Substitutions in a nanobody designed against a Hyphomicrobiales aldolase

The starting design was a 117-residue nanobody (VHH) that had no reliably modelled position on its target, an aldolase from Hyphomicrobiales. Nothing was measured experimentally: all structures and effects on binding were predicted by computation.

Target sequence: MSGSIFTDRERAFEAAYVQQEAARFRVIARRNRMLAAWAADLLGRDDLEIYASEVIAADFTHAGHDDVLKKLMRDFAEGGVNIDEETVRTKMQALLQAASRQSEQI

Starting nanobody sequence: QVQLQESGGGLVQPGGSLRLSCAASGSVSSLFITGWYRQAPGKQRELVAAIVRTGITAYADSVKGRFTISRDNAKNTVYLQMNSLKPEDTAVYYCTALDFDGDYDYWGQGTQVTVSS

Computed backbone of the complex, before any changes:
Amino acid sequence: MSGSIFTDRERAFEAAYVQQEAARFRVIARRNRMLAAWAADLLGRDDLEIYASEVIAADFTHAGHDDVLKKLMRDFAEGGVNIDEETVRTKMQALLQAASRQSEQI
Amino acid sequence: QVQLQESGGGLVQPGGSLRLSCAASGSVSSLFITGWYRQAPGKQRELVAAIVRTGITAYADSVKGRFTISRDNAKNTVYLQMNSLKPEDTAVYYCTALDFDGDYDYWGQGTQVTVSS
């Protein structure tokens, strides 16, 4: 009872963790690409691949995911886009949900 | 449509160096982000480093200053130079890649890196 049950739980935990991490990688990349497209449109940028790479780099360069929000707010301020932080947070959450719906494949 | 092949893993002493390679073949023009994840037994798989098609790089805090990711576009190969290796760097290292639309992620088979005296 005890040994077999613990082995099954350990295996299930590892499998769920691996699937969650792989889905997180793809979901975050999709979210950041969609977020970059949204922000680039507001900023009037037509260099989407370059802007998307900047957003992705902000996400990976520092601890925590608040660095993407900070980058967007800085870019909007420098680009004359009048948008408050709560609106950006709401958009980030909506795009995370949208990116998650596309993660079922594979 | 994309195949990733890792190489360069092995056994190394603490403080040593290794260089991992990830060769991509197939429909490689669609790839936007290529990077490395690692997983130690019983641990979470974690992002190590990534390089975007535009050349921008990103690193996990635990490897900054010690690891360098780079790309040779002529060979469709991404490298991870790992210096000042520590026992906690022991893991299977996986090359990963994602296309620009994010519809597919690709994973290599993994290469073992063992840091032990």
């Amino acid at each position: 009872m005890s040994g077999s049950i613990f082995t099954d739980r350990e295996r299930a935990f590892e499998a769920a963790y691996v699937q969650q991490e792989a889905a997180r990688f793809r979901v975050i990349a999709r979210r950041n690409r969609m977020l970059a497209a949204w922000a680039a449109d507001l900023l009037g940028r037509d260099d989407l691949e370059i802007y998307a790479s900047e957003v992705i780099a902000a996400d990976f360069t520092h601890a925590g995911h608040d660095d993407v929000l900070k980058k967007l707010m800085r870019d909007f301020a420098e680009g004359g886009v009048n948008i408050d932080e709560e609106t950006v947070r709401t958009k980030m959450q909506a795009l995370l949900q949208a990116a998650s719906r596309q993660s079922e494949q594979i | 449509q994309v195949q990733l092949q890792e190489s360069g893993g092995g056994l190394v002493q603490p403080g040593g160096s290794l260089r991992l390679s990830c060769a991509a073949s197939g429909s490689v023009s669609s790839l936007f982000i290529t990077g490395w994840y690692r997983q130690a037994p019983g641990k979470q798989r974690e992002l190590v480093a990534a390089i975007v098609r535009t050349g921008i790089t990103a690193y996990a805090d635990s490897v900054k200053g010690r690891f360098t990711i780079s790309r040779d576009n002529a060979k469709n190969t991404v490298y991870l130079q790992m210096n000042s290796l520590k026992p906690e760097d022991t893991a299977v290292y996986y090359c990963t890649a994602l296309d620009f639309d994010g519809d597919y992620d690709y994973w290599g088979q993994g290469t073992q890196v063992t840091v032990s005296s």

Residues were numbered sequentially along each chain, not by an antibody scheme. Each trial was built on and compared with the working design, meaning the best design up to that point.

Trial 1 combined R53Y in the binder's CDR2 loop with L98W and G102Q in CDR3, at positions with no assignable contacts. The variant came out behind in the prediction and was dropped. Its placement was also uncertain, so contacts could not explain the loss.

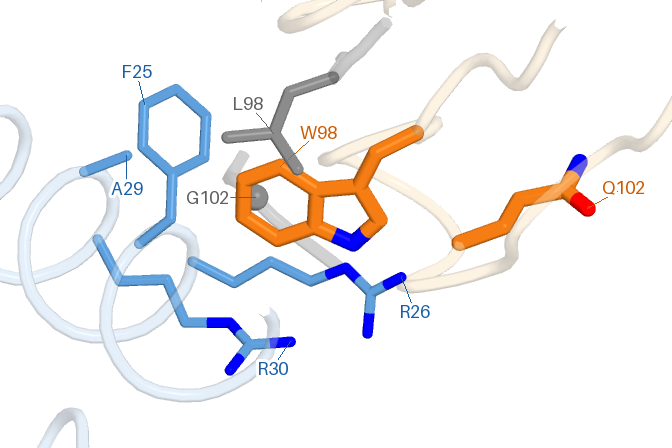
L98W and G102Q near target Phe25, Arg26, Ala29 and Arg30, with old side chains in gray, new ones in orange and target residues in blue. Each close-up shows one of several predicted models, with close polar atoms joined by dashes; the text goes by what most predictions agree on, which may be fewer bonds.

Trial 2 reversed two charges with R53E and D101R and added a positive one with G102R. The set was predicted to be damaging. No dependable binding mode emerged, and the effects of the individual charges could not be separated.

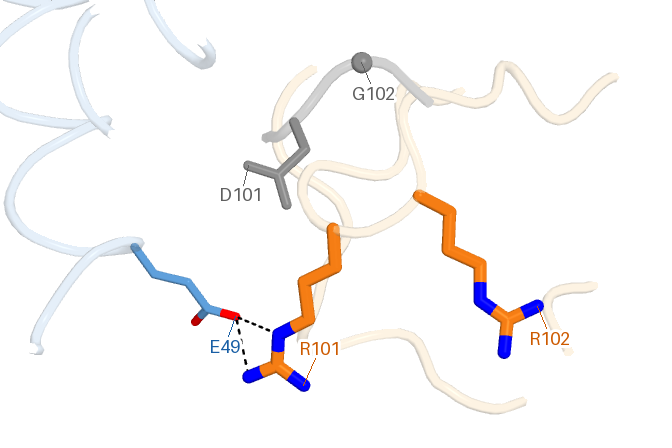
D101R and G102R with target Glu49, the old binder superimposed on the new pose.

Trial 3 tested F32R, exchanging an aromatic CDR1 residue with no established partners for a flexible cation. The result was a predicted loss. The ring may have been useful, but neither complex was defined well enough to show why.

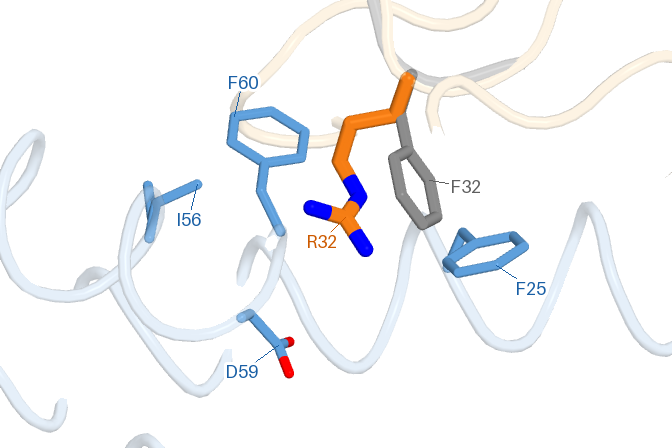
F32R with target Phe25, Ile56, Asp59 and Phe60, the old binder superimposed on the new pose.

Trial 4 made L98M alone, replacing a branched hydrophobic side chain in CDR3 with an unbranched one. The prediction was essentially unchanged, and the substitution was not kept. The nanobody's position remained unresolved.

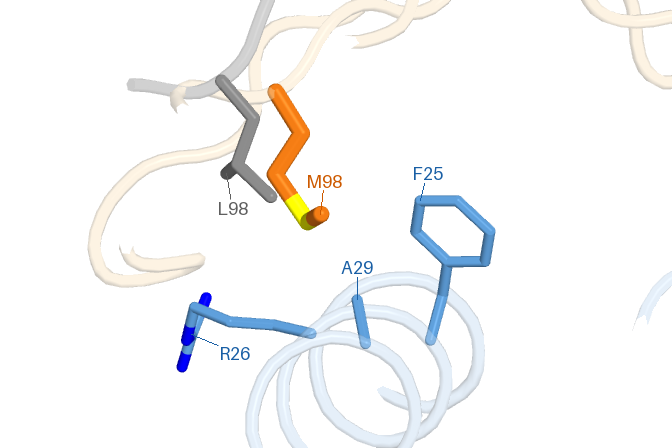
L98M near target Phe25, Arg26 and Ala29.

Trial 5 altered each loop, with I33T in CDR1, Y59S in CDR2 and D105E in CDR3. Together they were predicted to be tolerated, without benefit. There was still no trustworthy interface, and the starting sequence remained the working design.

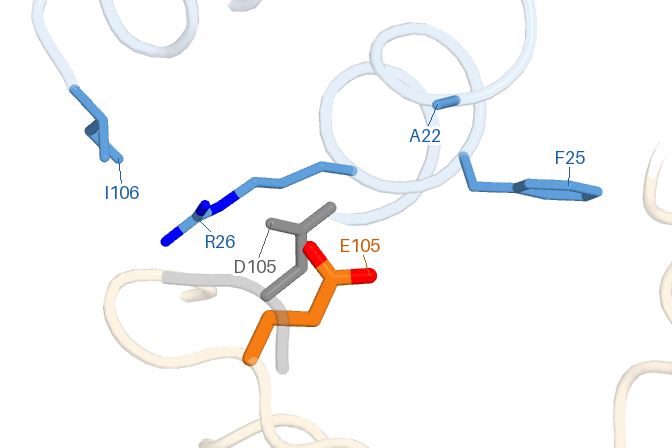
D105E near target Ala22, Phe25, Arg26 and Ile106.

Trial 6 introduced V52F, putting an aromatic ring in place of a small CDR2 side chain whose contacts were unknown. The variant came out far ahead in the prediction and became the working design. The nanobody now adopted a well-defined position, with its Phe52 against target Ser53, Ile56, Ala57 and Phe60. The ring probably covered this largely nonpolar helix face in a way that the shorter valine could not.

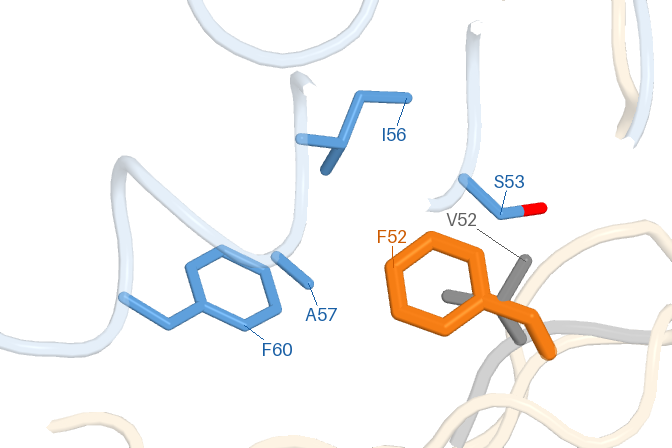
V52F beside target Ser53, Ile56, Ala57 and Phe60.

Trial 7 combined F32L, F100Q and G102R. Binder Phe32 had rested on target Glu49 and Ser53. Binder Phe100 had lain against target Arg33, Leu48 and Glu49, with a backbone hydrogen bond to Arg33, and binder Gly102 had made another to target Arg30. A large predicted loss followed, and the nanobody could no longer be placed reliably. Removing two rings and replacing a flexible glycine could each have contributed.

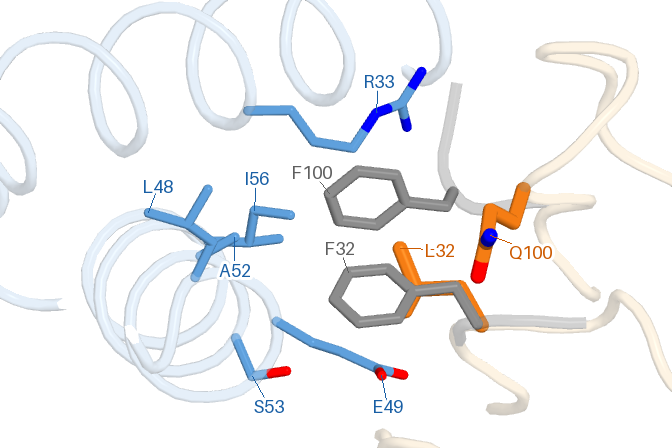
F100Q and F32L among target Arg33, Leu48, Glu49, Ala52, Ser53 and Ile56.

Trial 8 made T54D in CDR2, where the threonine had touched target Glu49, Ile50 and Ser53 and hydrogen-bonded to that serine. The substitution was predicted to be damaging. Aspartate kept only the hydrogen bond. Elsewhere, binder Phe32 gained target Ala52 and Ile56, while binder Phe100 lost target Leu48. Lost packing at position 54 was a likely cause, perhaps compounded by a negative charge near target Glu49.

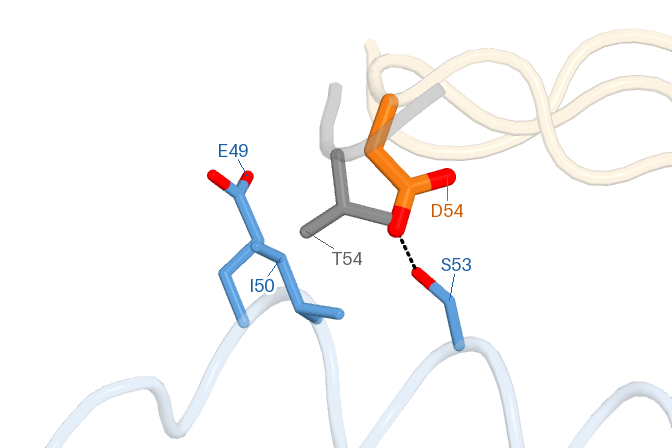
T54D beside target Glu49, Ile50 and Ser53.

Trial 9 replaced the same threonine with a longer, neutral residue through T54Q. This variant also came out behind in the prediction. Glutamine preserved the hydrogen bond to target Ser53 but none of the packing, and binder Ile56 lost contact with target Glu54. The two trials suggested that threonine's compact nonpolar surface mattered, and that a hydrogen bond alone was insufficient.

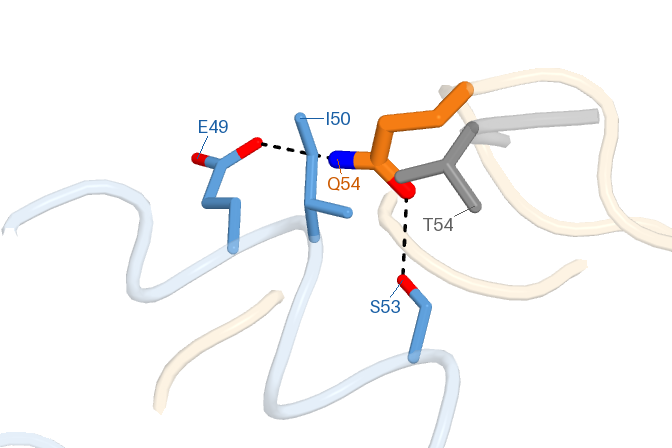
T54Q beside target Glu49, Ile50 and Ser53.

Trial 10 brought together A58Q, D103E and D105W. Binder Ala58 had sat against target Ala57 and Phe60, binder Asp103 had grazed target Arg26 and Arg30, and binder Asp105 had packed and formed a salt bridge with Arg26. The combination was predicted to be severely damaging and left the binding mode undefined. Crowding at position 58 or removal of the salt bridge was a plausible cause, but neither was tested alone.

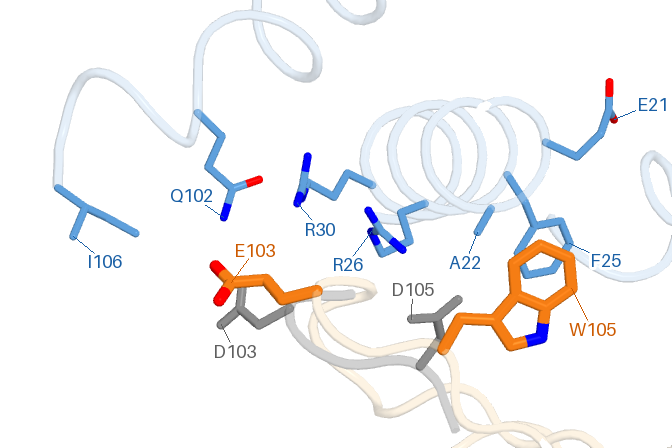
D105W and D103E with target residues including Ala22, Phe25, Arg26 and Arg30.

Trial 11 used A50I to enlarge a CDR2 alanine that touched target Phe60. It gave a predicted gain and was carried forward. Binder Ile50 retained that contact, while framework residues Arg45 and Leu47 newly reached target Glu21 and Phe25, respectively. The larger aliphatic side chain probably filled space beside the target's aromatic rings and helped seat the framework.

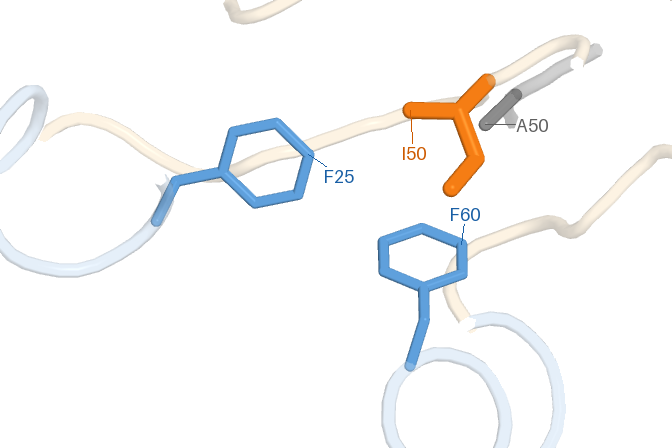
A50I near target Phe25 and Phe60.

Trial 12 changed CDR3 with L98M, D101Y and D105E. Binder Leu98 had lain against target Phe25 and Arg26. The aspartates had made only glancing contacts, Asp101 with target Arg30 and Arg33, and Asp105 by now with target Ala22 and Arg26. The set was predicted to be advantageous and entered the working design. Met98 kept the leucine's partners, Tyr101 rested on target Arg33, and Glu105 on target Arg26. Binder Gly102 gained a backbone hydrogen bond to target Arg26, while binder Arg45 lost target Glu21. Fuller coverage of the arginines may have explained the gain. No single substitution could be credited, since the earlier neutral trials containing L98M and D105E had lacked a defined interface.

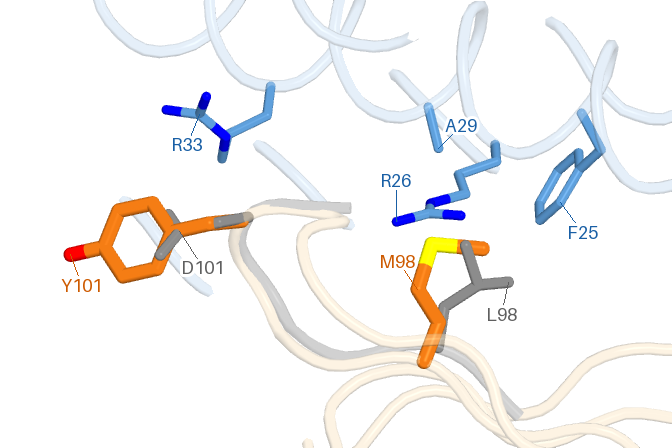
L98M and D101Y near target Phe25, Arg26, Ala29 and Arg33.

Trial 13 made F52I, removing the ring that then contacted target Ser53, Ile56 and Ala57. The variant came out far behind in the prediction. Isoleucine reached the first two but not Ala57, and binder Phe32 lost target Ser53. Hydrophobicity alone was apparently insufficient, and isoleucine, branched near the backbone like the original valine, may have had an unsuitable shape.

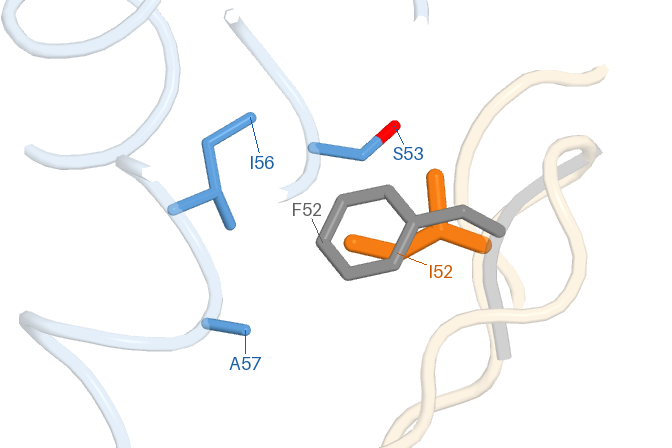
F52I beside target Ser53, Ile56 and Ala57.

Trial 14 tested G102T at the CDR3 glycine whose backbone hydrogen-bonded to target Arg26 and Arg30. The predicted loss was large, and no dependable placement remained. The loop probably needed glycine's small size or backbone freedom to approach the arginines, consistent with the earlier losses in sets containing G102Q or G102R.

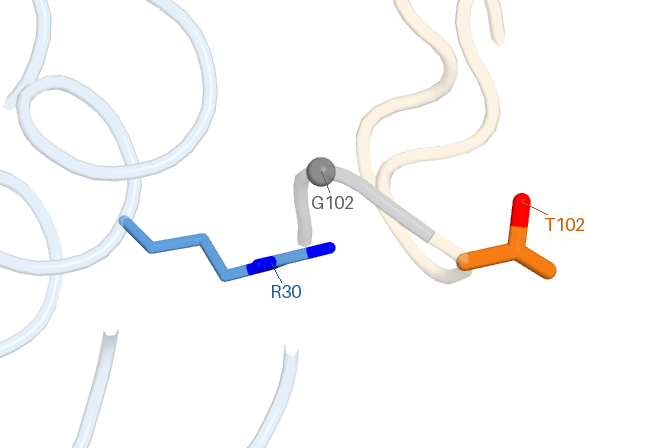
G102T near target Arg30, the variant superimposed on the earlier design's pose.

Trial 15 returned to binder Phe52 and its patch of target Ser53, Ile56 and Ala57 with F52M. The substitution was predicted to be tolerated, leaving the working design unchanged. Methionine touched the same residues as isoleucine had, while binder Phe32 lost target Ser53 and binder Ile56 lost target Glu54. The contacts therefore did not explain why methionine fared so much better than isoleucine. Its flexible, unbranched chain may have followed the helix surface more closely.

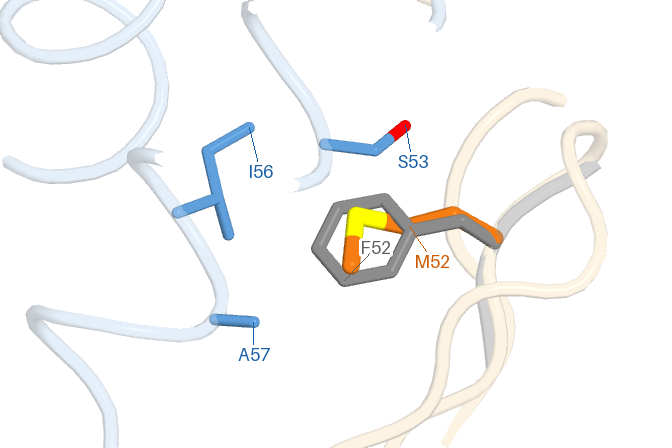
F52M beside target Ser53, Ile56 and Ala57.

Trial 16 combined I33L, T54P and Y101W. Binder Ile33 had contacted target Phe25 and Ile56, binder Thr54 had touched target Glu49 and Ile50 while hydrogen-bonding to Ser53, and binder Tyr101 had rested on target Arg33. The variant came out behind in the prediction. Leu33 only brushed target Phe25 and Arg33, Pro54 kept the packing without the hydrogen bond, and Trp101 stayed on Arg33. Binder Phe32 and Tyr37 gained target Arg33 and Phe25, respectively, whereas binder Phe52 and Ile56 lost target Ala57 and Glu54. Looser packing at position 33 and the missing hydrogen bond were possible causes that could not be separated.

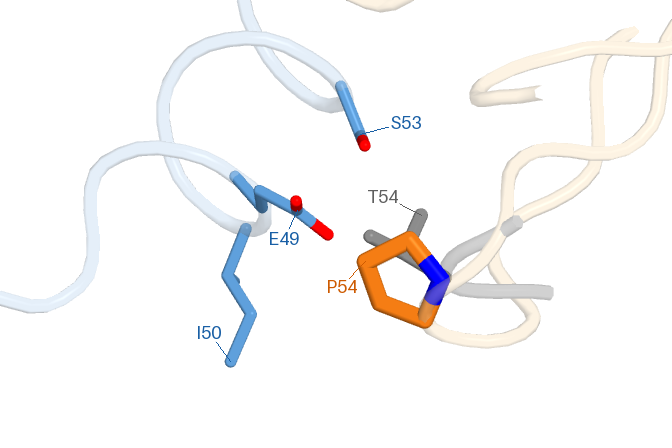
T54P beside target Glu49, Ile50 and Ser53.

The best design overall was that of trial 12, carrying A50I, V52F, L98M, D101Y and D105E. It came out far ahead of the start in the prediction, and its interface was modelled with confidence.

Final nanobody sequence: QVQLQESGGGLVQPGGSLRLSCAASGSVSSLFITGWYRQAPGKQRELVAIIFRTGITAYADSVKGRFTISRDNAKNTVYLQMNSLKPEDTAVYYCTAMDFYGDYEYWGQGTQVTVSS

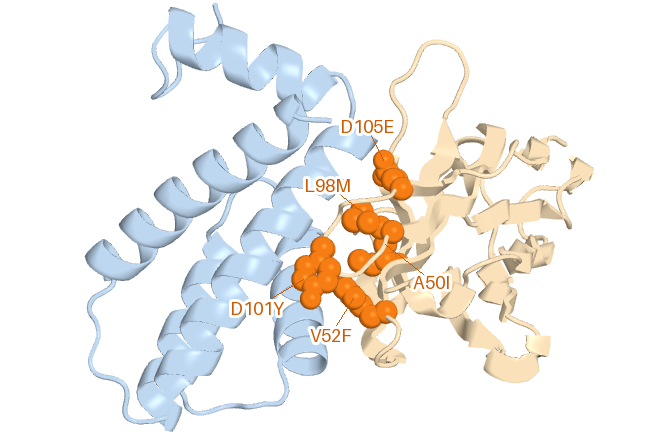
The final complex, with the target in pale blue, the binder in pale orange and side chains that differ from the start as orange spheres.

Overall, the predictions favored a binder that covered the nonpolar surface formed by target Phe25, Ile56, Ala57 and Phe60. The clearest preferences were phenylalanine at binder position 52, with methionine a comparable alternative, and isoleucine over alanine at position 50. Binder Ile33, Leu47 and Ala58 completed this patch. Beside it, the favored design retained binder Phe32 and Phe100 against target Glu49, a salt bridge from binder Arg53 to that glutamate, and binder Thr54, which supplied both packing and a hydrogen bond. Along target Arg26, Arg30 and Arg33, the predictions favored glycine at binder position 102 for backbone hydrogen bonding, with Met98, Tyr101 and Glu105 supported as a group.

The choices to avoid, according to the predictions, were valine or isoleucine at binder position 52, aspartate or glutamine at 54, threonine and probably other side chains at 102, and arginine at 32. Removing the ring at 100, enlarging 58 or replacing the acid at 105 also appeared risky, although each was tested only alongside other substitutions.